# Recognition of Cas2 by a Designed Minibinder

The target was the bacterial CRISPR-associated endoribonuclease Cas2. Its binding site was built mainly from two helices and the loops around them, and it mixed aromatic and aliphatic side chains with charged ones.

Target sequence: MPMTVVVTRDVADRYRGFLASVMPEVAPGVYVSPEVSRAVRERIWTVLSDWWATMPGGSVVMSWRDGTSAGGLGLAMLGTPPVELADLDGVLVVRRKASTPPVL

Starting minibinder, 78 residues: EEYDEKYYDLAIDIGVIAAQFGVRFLLPPSLKFLKKLRKLLEEGIKKGKIVTDEDVKRVIVAFAKQNGVPYEFYNDDD

Predicted structure:
């Protein structure tokens, strides 16, 4: 079962409290588990996303191994600008979009 | 397979409730703990013994203490 990682920064404390209940907190705001299935991962993300609609602030990034995605990387994010994964001659690279809510 | 998903359904439900009322478990709780806590909360609400956010918090904390489950308090807003 693939590793799932969630990293939070400056989020309301309830995000960290919930994540700690379902995933080991290996560092402040960093949650890791090899036992989270796709279905469980999706339910976890639904909780975070629902709260985000009324309690936004900071950022949340979820990452997992996804053999069906380009580059094998699954990503989900709240509060950060979207990034693109690109295949540059066999090397997986990350590009930040030059859109409005960048580092101000 | 089904056991793992059943555990996580319950852990997510209880984790959401605890987190919303300012309680975080320091480690993922056992399936047995989660089942009993959910039952206590559901019955308390149904019987009108759990009405306020403080009531929910009190029940969670008391049950965690009774079962030796480590926890912390926090607030969403300071």
């Amino acid at each position: 079962m693939p590793m799932t990682v969630v990293v939070t920064r400056d989020v309301a404390d309830r995000y960290r409290g919930f994540l700690a209940s379902v995933m080991p907190e290996v560092a402040p705001g960093v949650y890791v588990s090899p036992e989270v299935s796709r279905a469980v991962r999706e339910r976890i993300w639904t909780v975070l996303s629902d709260w985000w609609a009324t309690m936004p602030g900071g950022s949340v990034v979820m990452s997992w191994r996804d053999g069906t995605s380009a580059g094998g990387l699954g990503l989900a994010m709240l509060g950060t600008p979207p990034v693109e994964l690109a295949d540059l001659d066999g090397v997986l690279v990350v590009r930040r979009k030059a859109s409005t809510p960048p580092v101000l | 397979e089904e056991y793992d998903e059943k555990y996580y359904d319950l852990a997510i439900d209880i984790g959401v409730i605890a987190a919303q009322f300012g309680v975080r478990f320091l480690l993922p709780p056992s399936l047995k703990f989660l089942k009993k806590l959910r039952k206590l909360l559901e019955e308390g609400i149904k019987k009108g013994k759990i009405v306020t956010d403080e009531d929910v918090k009190r029940v969670i904390v008391a049950f965690a203490k009774q079962n030796g489950v480590p926890y912390e308090f926090y607030n969403d807003d300071d």

All structures and effects on binding described here came from a structure prediction model, and none from an experiment.

At the outset, the binder's first helix laid I12, V16 and A19 across a Cas2 surface that included F18, I44, V47 and W51. Binder D9, R24 and D76 formed salt bridges with target R43, E25 and R14, respectively. Each mutant was made from, and compared with, the best design so far, called the baseline.

## L27R/Y74F

Both swaps fell in binder loops, where L27 grazed target A20 and Y74 rested against target D13 and R14. The mutant outperformed the starting design in silico and became the baseline.

R27 and F74 made the same contacts as their predecessors, which left the gain unexplained. The ring at position 74 apparently did not need its hydroxyl to sit there.

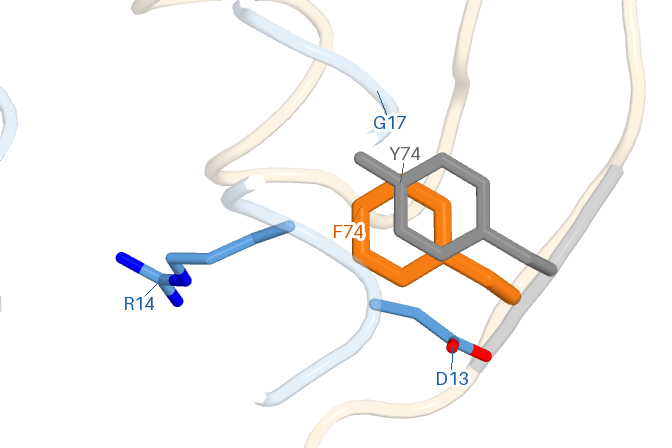
Y74F beside target D13, R14 and G17, with the old side chain in gray, the new one in orange and target residues in blue. Throughout, dashed lines are the polar contacts of just the one model drawn; the discussion ignores those that don't recur across predictions.

## E2K/D4E

E2 and D4 lay in the binder's N-terminal loop, with no lasting contact to Cas2. Predicted binding was essentially unchanged, and the swaps were not kept.

K2 found no partner, while the longer E4 came near the like charge of target E35. Neither appeared to offer a new attraction.

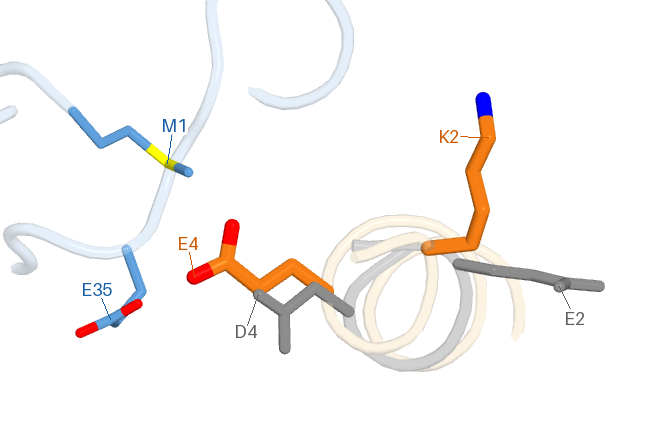
D4E and E2K, shown with target M1 and E35.

## D9N/K57Q/F63L

D9, on the binder's first helix, formed a salt bridge with target R43, whereas K57 and F63 sat outside the interface on its third helix. The modelled interaction got stronger, and all three swaps were carried forward.

N9 held target R43 through a hydrogen bond, and binder P29 gained contact with target S21. A neutral amide can accept a hydrogen bond from arginine at a lower desolvation cost than a carboxylate. That may have helped, although the other two swaps could also have contributed.

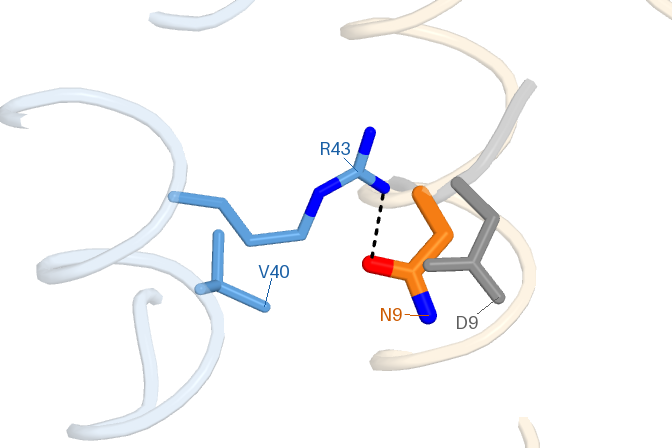
D9N next to target V40 and R43.

## Y8M/L26H

On the first helix, binder Y8 hydrogen-bonded to target S33 and leaned on E35 and V40. Binder L26, in a loop, only brushed target A20. This mutant scored above the baseline and replaced it.

M8 gave up the hydrogen bond and settled against target V22 and V40, while H26 stayed as peripheral as the leucine. A flexible, nonpolar methionine plausibly suited two valines better than tyrosine did, but it was never tested alone.

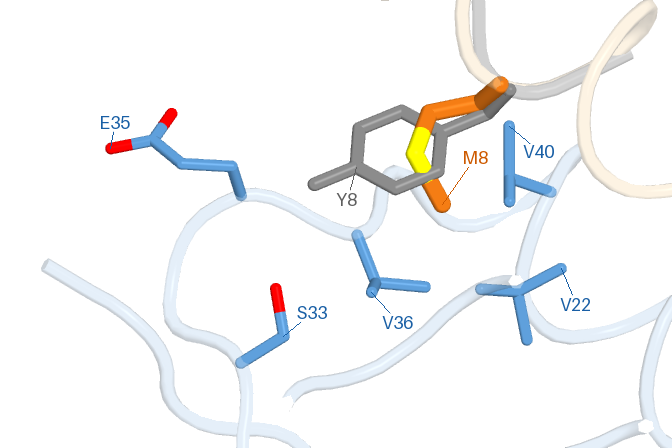
Y8M among target V22, S33, E35, V36 and V40.

## V16E/P28Y

V16 of the binder's first helix touched target F18 and V47, and its loop residue P28 lay along target S21, V22, M23 and P24. The pair was predicted to weaken binding and was dropped.

E16 met target F18, V47 and W51, and binder Q20 also reached W51. Y28 touched target V22 and hydrogen-bonded to the backbone of M23, but lost proline's broader fit. Either that loss or a charge placed among hydrophobic side chains could have accounted for the decline.

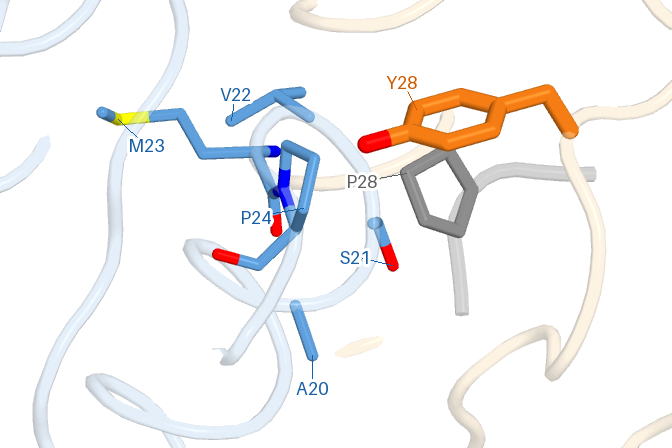
P28Y alongside the target stretch from A20 to P24.

## E5L/A19V

Both positions belonged to the binder's first helix. E5 hydrogen-bonded to target S37 and touched V40, while A19 met target W51. Predicted binding was far weaker, so the baseline stood.

The mutant could not be placed reliably on Cas2, leaving its contacts unknown. The missing glutamate hydrogen bond was one possible cause. Another was valine's branching next to the backbone, which suits helices less well than alanine and may have fitted poorly against the target.

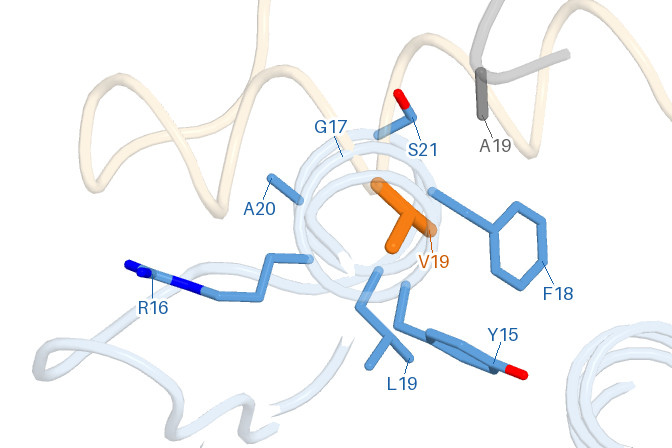
A19V superimposed on the earlier design's pose, with target residues Y15 through S21.

## A19Q/Q20E/D78N

Binder A19 rested on target W51, its helical neighbour Q20 skimmed target R14, and the binder's terminal D78 had no regular partner. The mutant scored about level with the baseline and was not adopted.

Q19 spread over target R14, G17, F18 and W51, E20 formed a salt bridge with R14, and N78 reached target A12. Meanwhile, binder P28 lost target P24. The added contacts may have been offset by that loss or by the cost of burying polar groups. Position 19 could evidently take a longer side chain in this setting, so size alone was unlikely to explain the valine mutant.

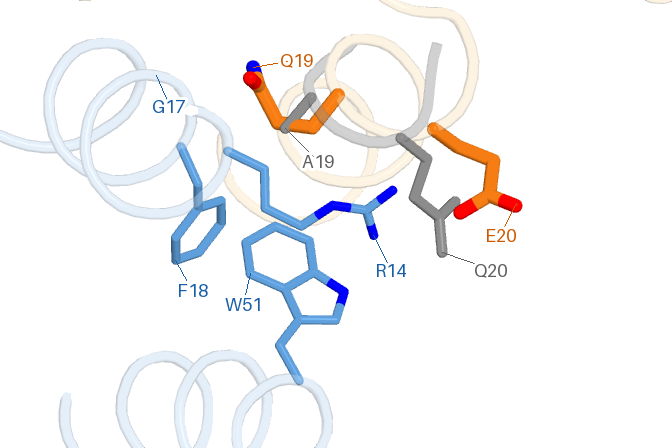
A19Q and Q20E with target R14, G17, F18 and W51.

## D13F/P28L

The binder's D13, on the first helix, was salt-bridged to target R43, and its P28 followed target S21 through P24. The mutant underperformed in silico, and neither swap was retained.

F13 made no stable contact, and L28 merely grazed target A20 and S21. Binder N9 lost a backbone hydrogen bond with target R43, although binder V16 gained target W51. A looser hold on the arginine and the loss of proline's compact fit were both plausible causes.

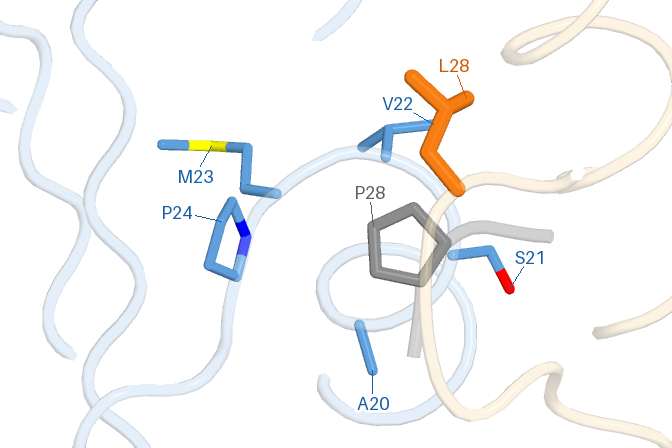
P28L near target A20, S21, V22, M23 and P24.

## A11I/R27N

A11, on the binder's first helix, lightly touched target S21 and V22, and its loop residue R27 did the same at target A20. The modelled interaction got much weaker, and the baseline was kept.

I11 pressed against target V22, which binder M8 no longer reached, while N27 remained marginal. The bulky isoleucine may have crowded out the methionine, though an effect of removing the arginine could not be excluded.

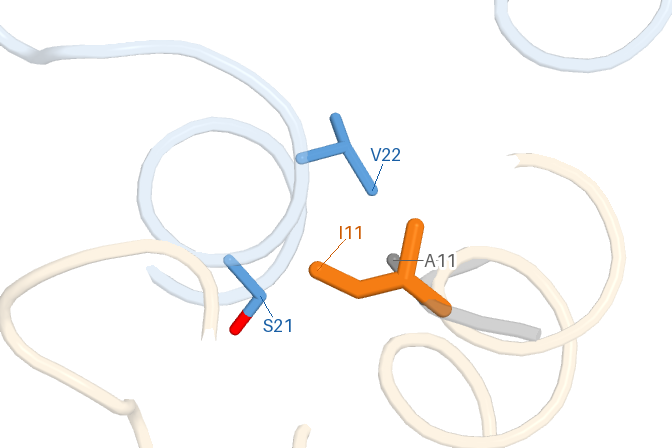
A11I facing target S21 and V22.

## E1S/V16T

E1, at the binder's N-terminus, had no persistent contact, while V16 lay against target F18 and V47. Predicted binding was stronger, and this mutant became the baseline.

S1 remained free, and T16 made only light contact with target F18, V47 and W51, but binder Q20 now rested on W51. Threonine is close to valine in shape and, unlike glutamate, uncharged, so it may have let the helix settle a little differently. The Q20 contact was not a sufficient explanation, since it had also appeared with V16E/P28Y, and E1S may have shared the credit.

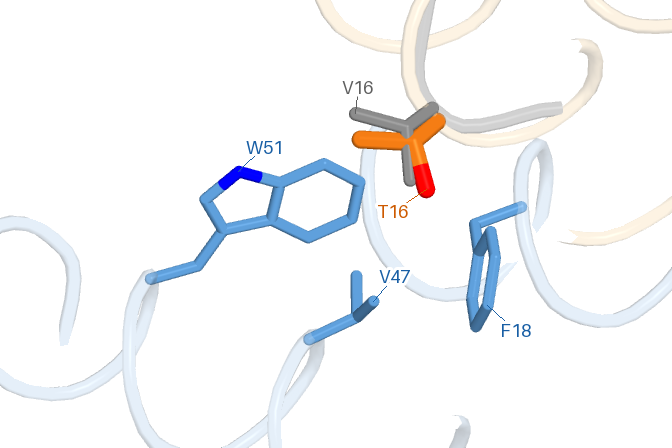
V16T with target F18, V47 and W51.

## G15T/D78S

G15 of the binder's first helix just reached target F18 and S21, and the terminal D78 was unengaged. The mutant scored far below the baseline and was set aside.

T15 bore on target S21, and S78 brushed target D13. Elsewhere, binder A19 lost target F18, binder Q20 lost target W51, and binder P28 lost target V22. These scattered losses suggested that a side chain in place of glycine had propped the helix away from the surface.

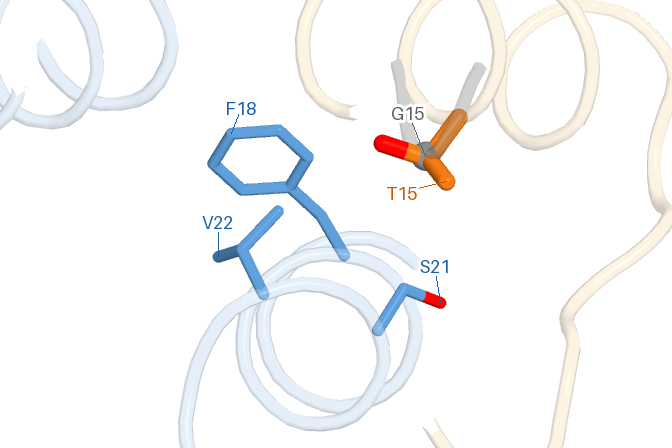
G15T opposite target F18, S21 and V22.

## Q20L/D78M

Binder Q20 lay against target W51, whereas D78 made no sustained contact from the chain's end. Together the swaps were predicted to weaken binding greatly, and both were discarded.

No dependable binding arrangement emerged, so contacts could not explain the result. Because an earlier mutant had tolerated E20 and N78, one or both positions may have favored polar side chains.

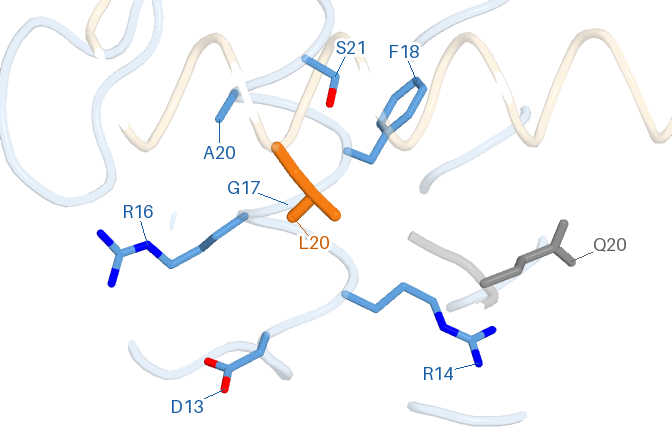
Q20L overlaid on the earlier design's pose, with target residues including R14, G17, F18 and S21.

## E42K/F73V

E42 sat on the binder's second helix and F73 on its second strand, neither in regular contact with Cas2. The mutant outperformed the baseline in silico, and both swaps were kept.

K42 and V73 also stayed out of the interface, so direct contacts offered no explanation. An indirect effect was possible, through overall charge or through the positioning of the binder loop carrying F74 and D76.

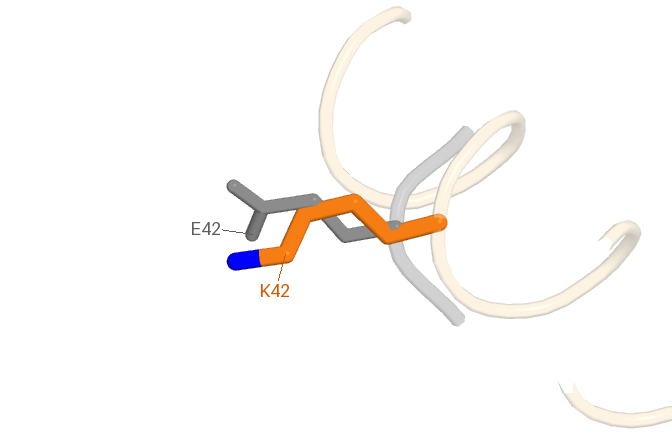
E42K, with no target residue near enough to be drawn.

## I12E/R24Y

I12, on the binder's first helix, nestled against target F18, R43 and I44. R24, on its first strand, touched target G17 and formed a salt bridge with E25, close to the like charge of target R16. Predicted binding was much weaker, and the baseline remained.

The model found no trustworthy placement for this mutant. The swaps put a carboxylate at a largely hydrophobic contact and removed a salt bridge partner, either of which could have been costly.

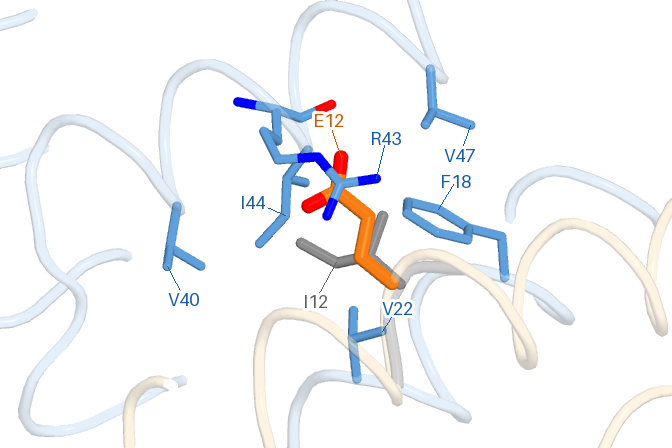
I12E laid onto the earlier design's pose, among target F18, V22, V40, R43, I44 and V47.

## N9F/F25Y

Binder N9 held target R43 through hydrogen bonding that included the backbone, while F25, on the binder's first strand, skimmed target A20 and S21. The mutant underperformed by a wide margin in silico and was not carried forward.

Its position on Cas2 was too uncertain to assign contacts. Aspartate and asparagine had each offered target R43 a polar partner, so phenylalanine's bulk and lack of hydrogen-bonding groups were a likely burden. The part played by F25Y was unresolved.

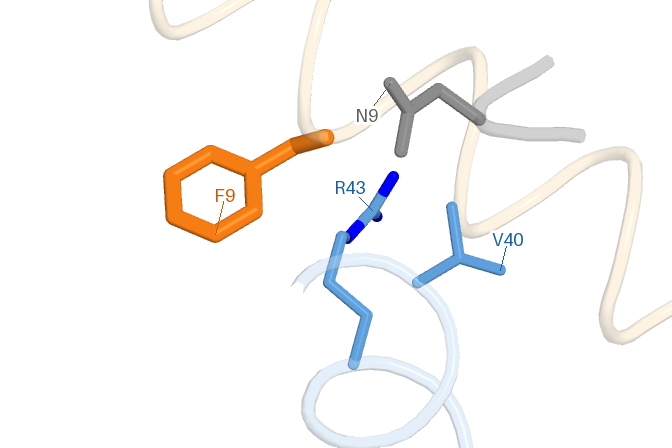
N9F placed on the earlier design's pose, beside target V40 and R43.

## I12M/F74K

Binder I12 contacted target F18, R43 and I44, and the binder's loop residue F74 covered target D13 and R14. The modelled interaction got far weaker, and the swaps were rejected.

M12 kept target F18 and R43 but exchanged I44 for V22 and V40, while K74 retained only target D13. Binder N9 lost its backbone hydrogen bond with target R43, and binder A19 lost target W51. Methionine may have shifted the helix, and lysine probably made a poorer neighbour for the positive target R14 than an aromatic ring had.

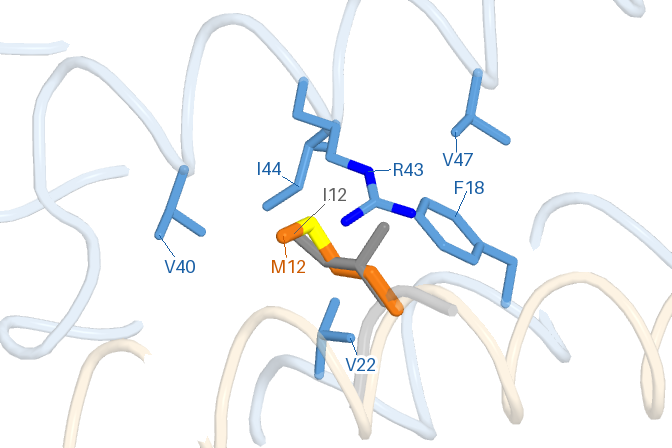
I12M surrounded by target F18, V22, V40, R43, I44 and V47.

## The resulting design

The best design was the baseline established by E42K/F73V. It carried E1S/Y8M/D9N/V16T/L26H/L27R/E42K/K57Q/F63L/F73V/Y74F, scored far above the start in silico, and had a confidently predicted interface.

Final sequence: SEYDEKYMNLAIDIGTIAAQFGVRFHRPPSLKFLKKLRKLLKEGIKKGKIVTDEDVQRVIVALAKQNGVPYEVFNDDD

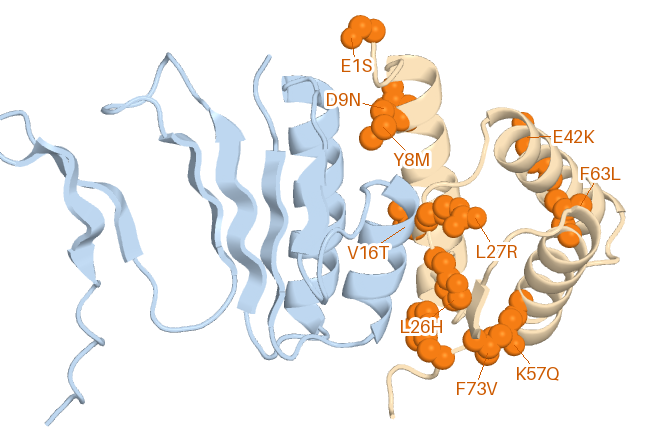
The final complex, with Cas2 in pale blue, the binder in pale orange and side chains that differ from the start as orange spheres.

## What Cas2 asked of a binder

The predictions favored a helix lying close against the target's hydrophobic surface. Along it, binder I12 met target F18, R43 and I44, a flexible nonpolar M8 met target V40, and a compact, uncharged T16 met target F18. Binder A19 and Q20 covered target W51, while small residues at 11 and 15 appeared to permit the close approach. Target R43 was best served by polar partners, the binder's N9 and D13.

Beyond the helix, the favored design had proline at 28 against target S21 through P24, arginine at 24 paired with target E25, and both an aromatic ring at 74 and aspartate at 76 at target R14.

The predictions disfavored mutants with acidic residues at binder positions 12 or 16, added bulk at 11 or 15, or replacements for P28. The same held for those with hydrophobic swaps at 5, 9, 13 or 20, methionine at 12, valine at 19, tyrosine at 24 or lysine at 74. Because every mutant combined swaps, each of these single-position preferences remained an inference.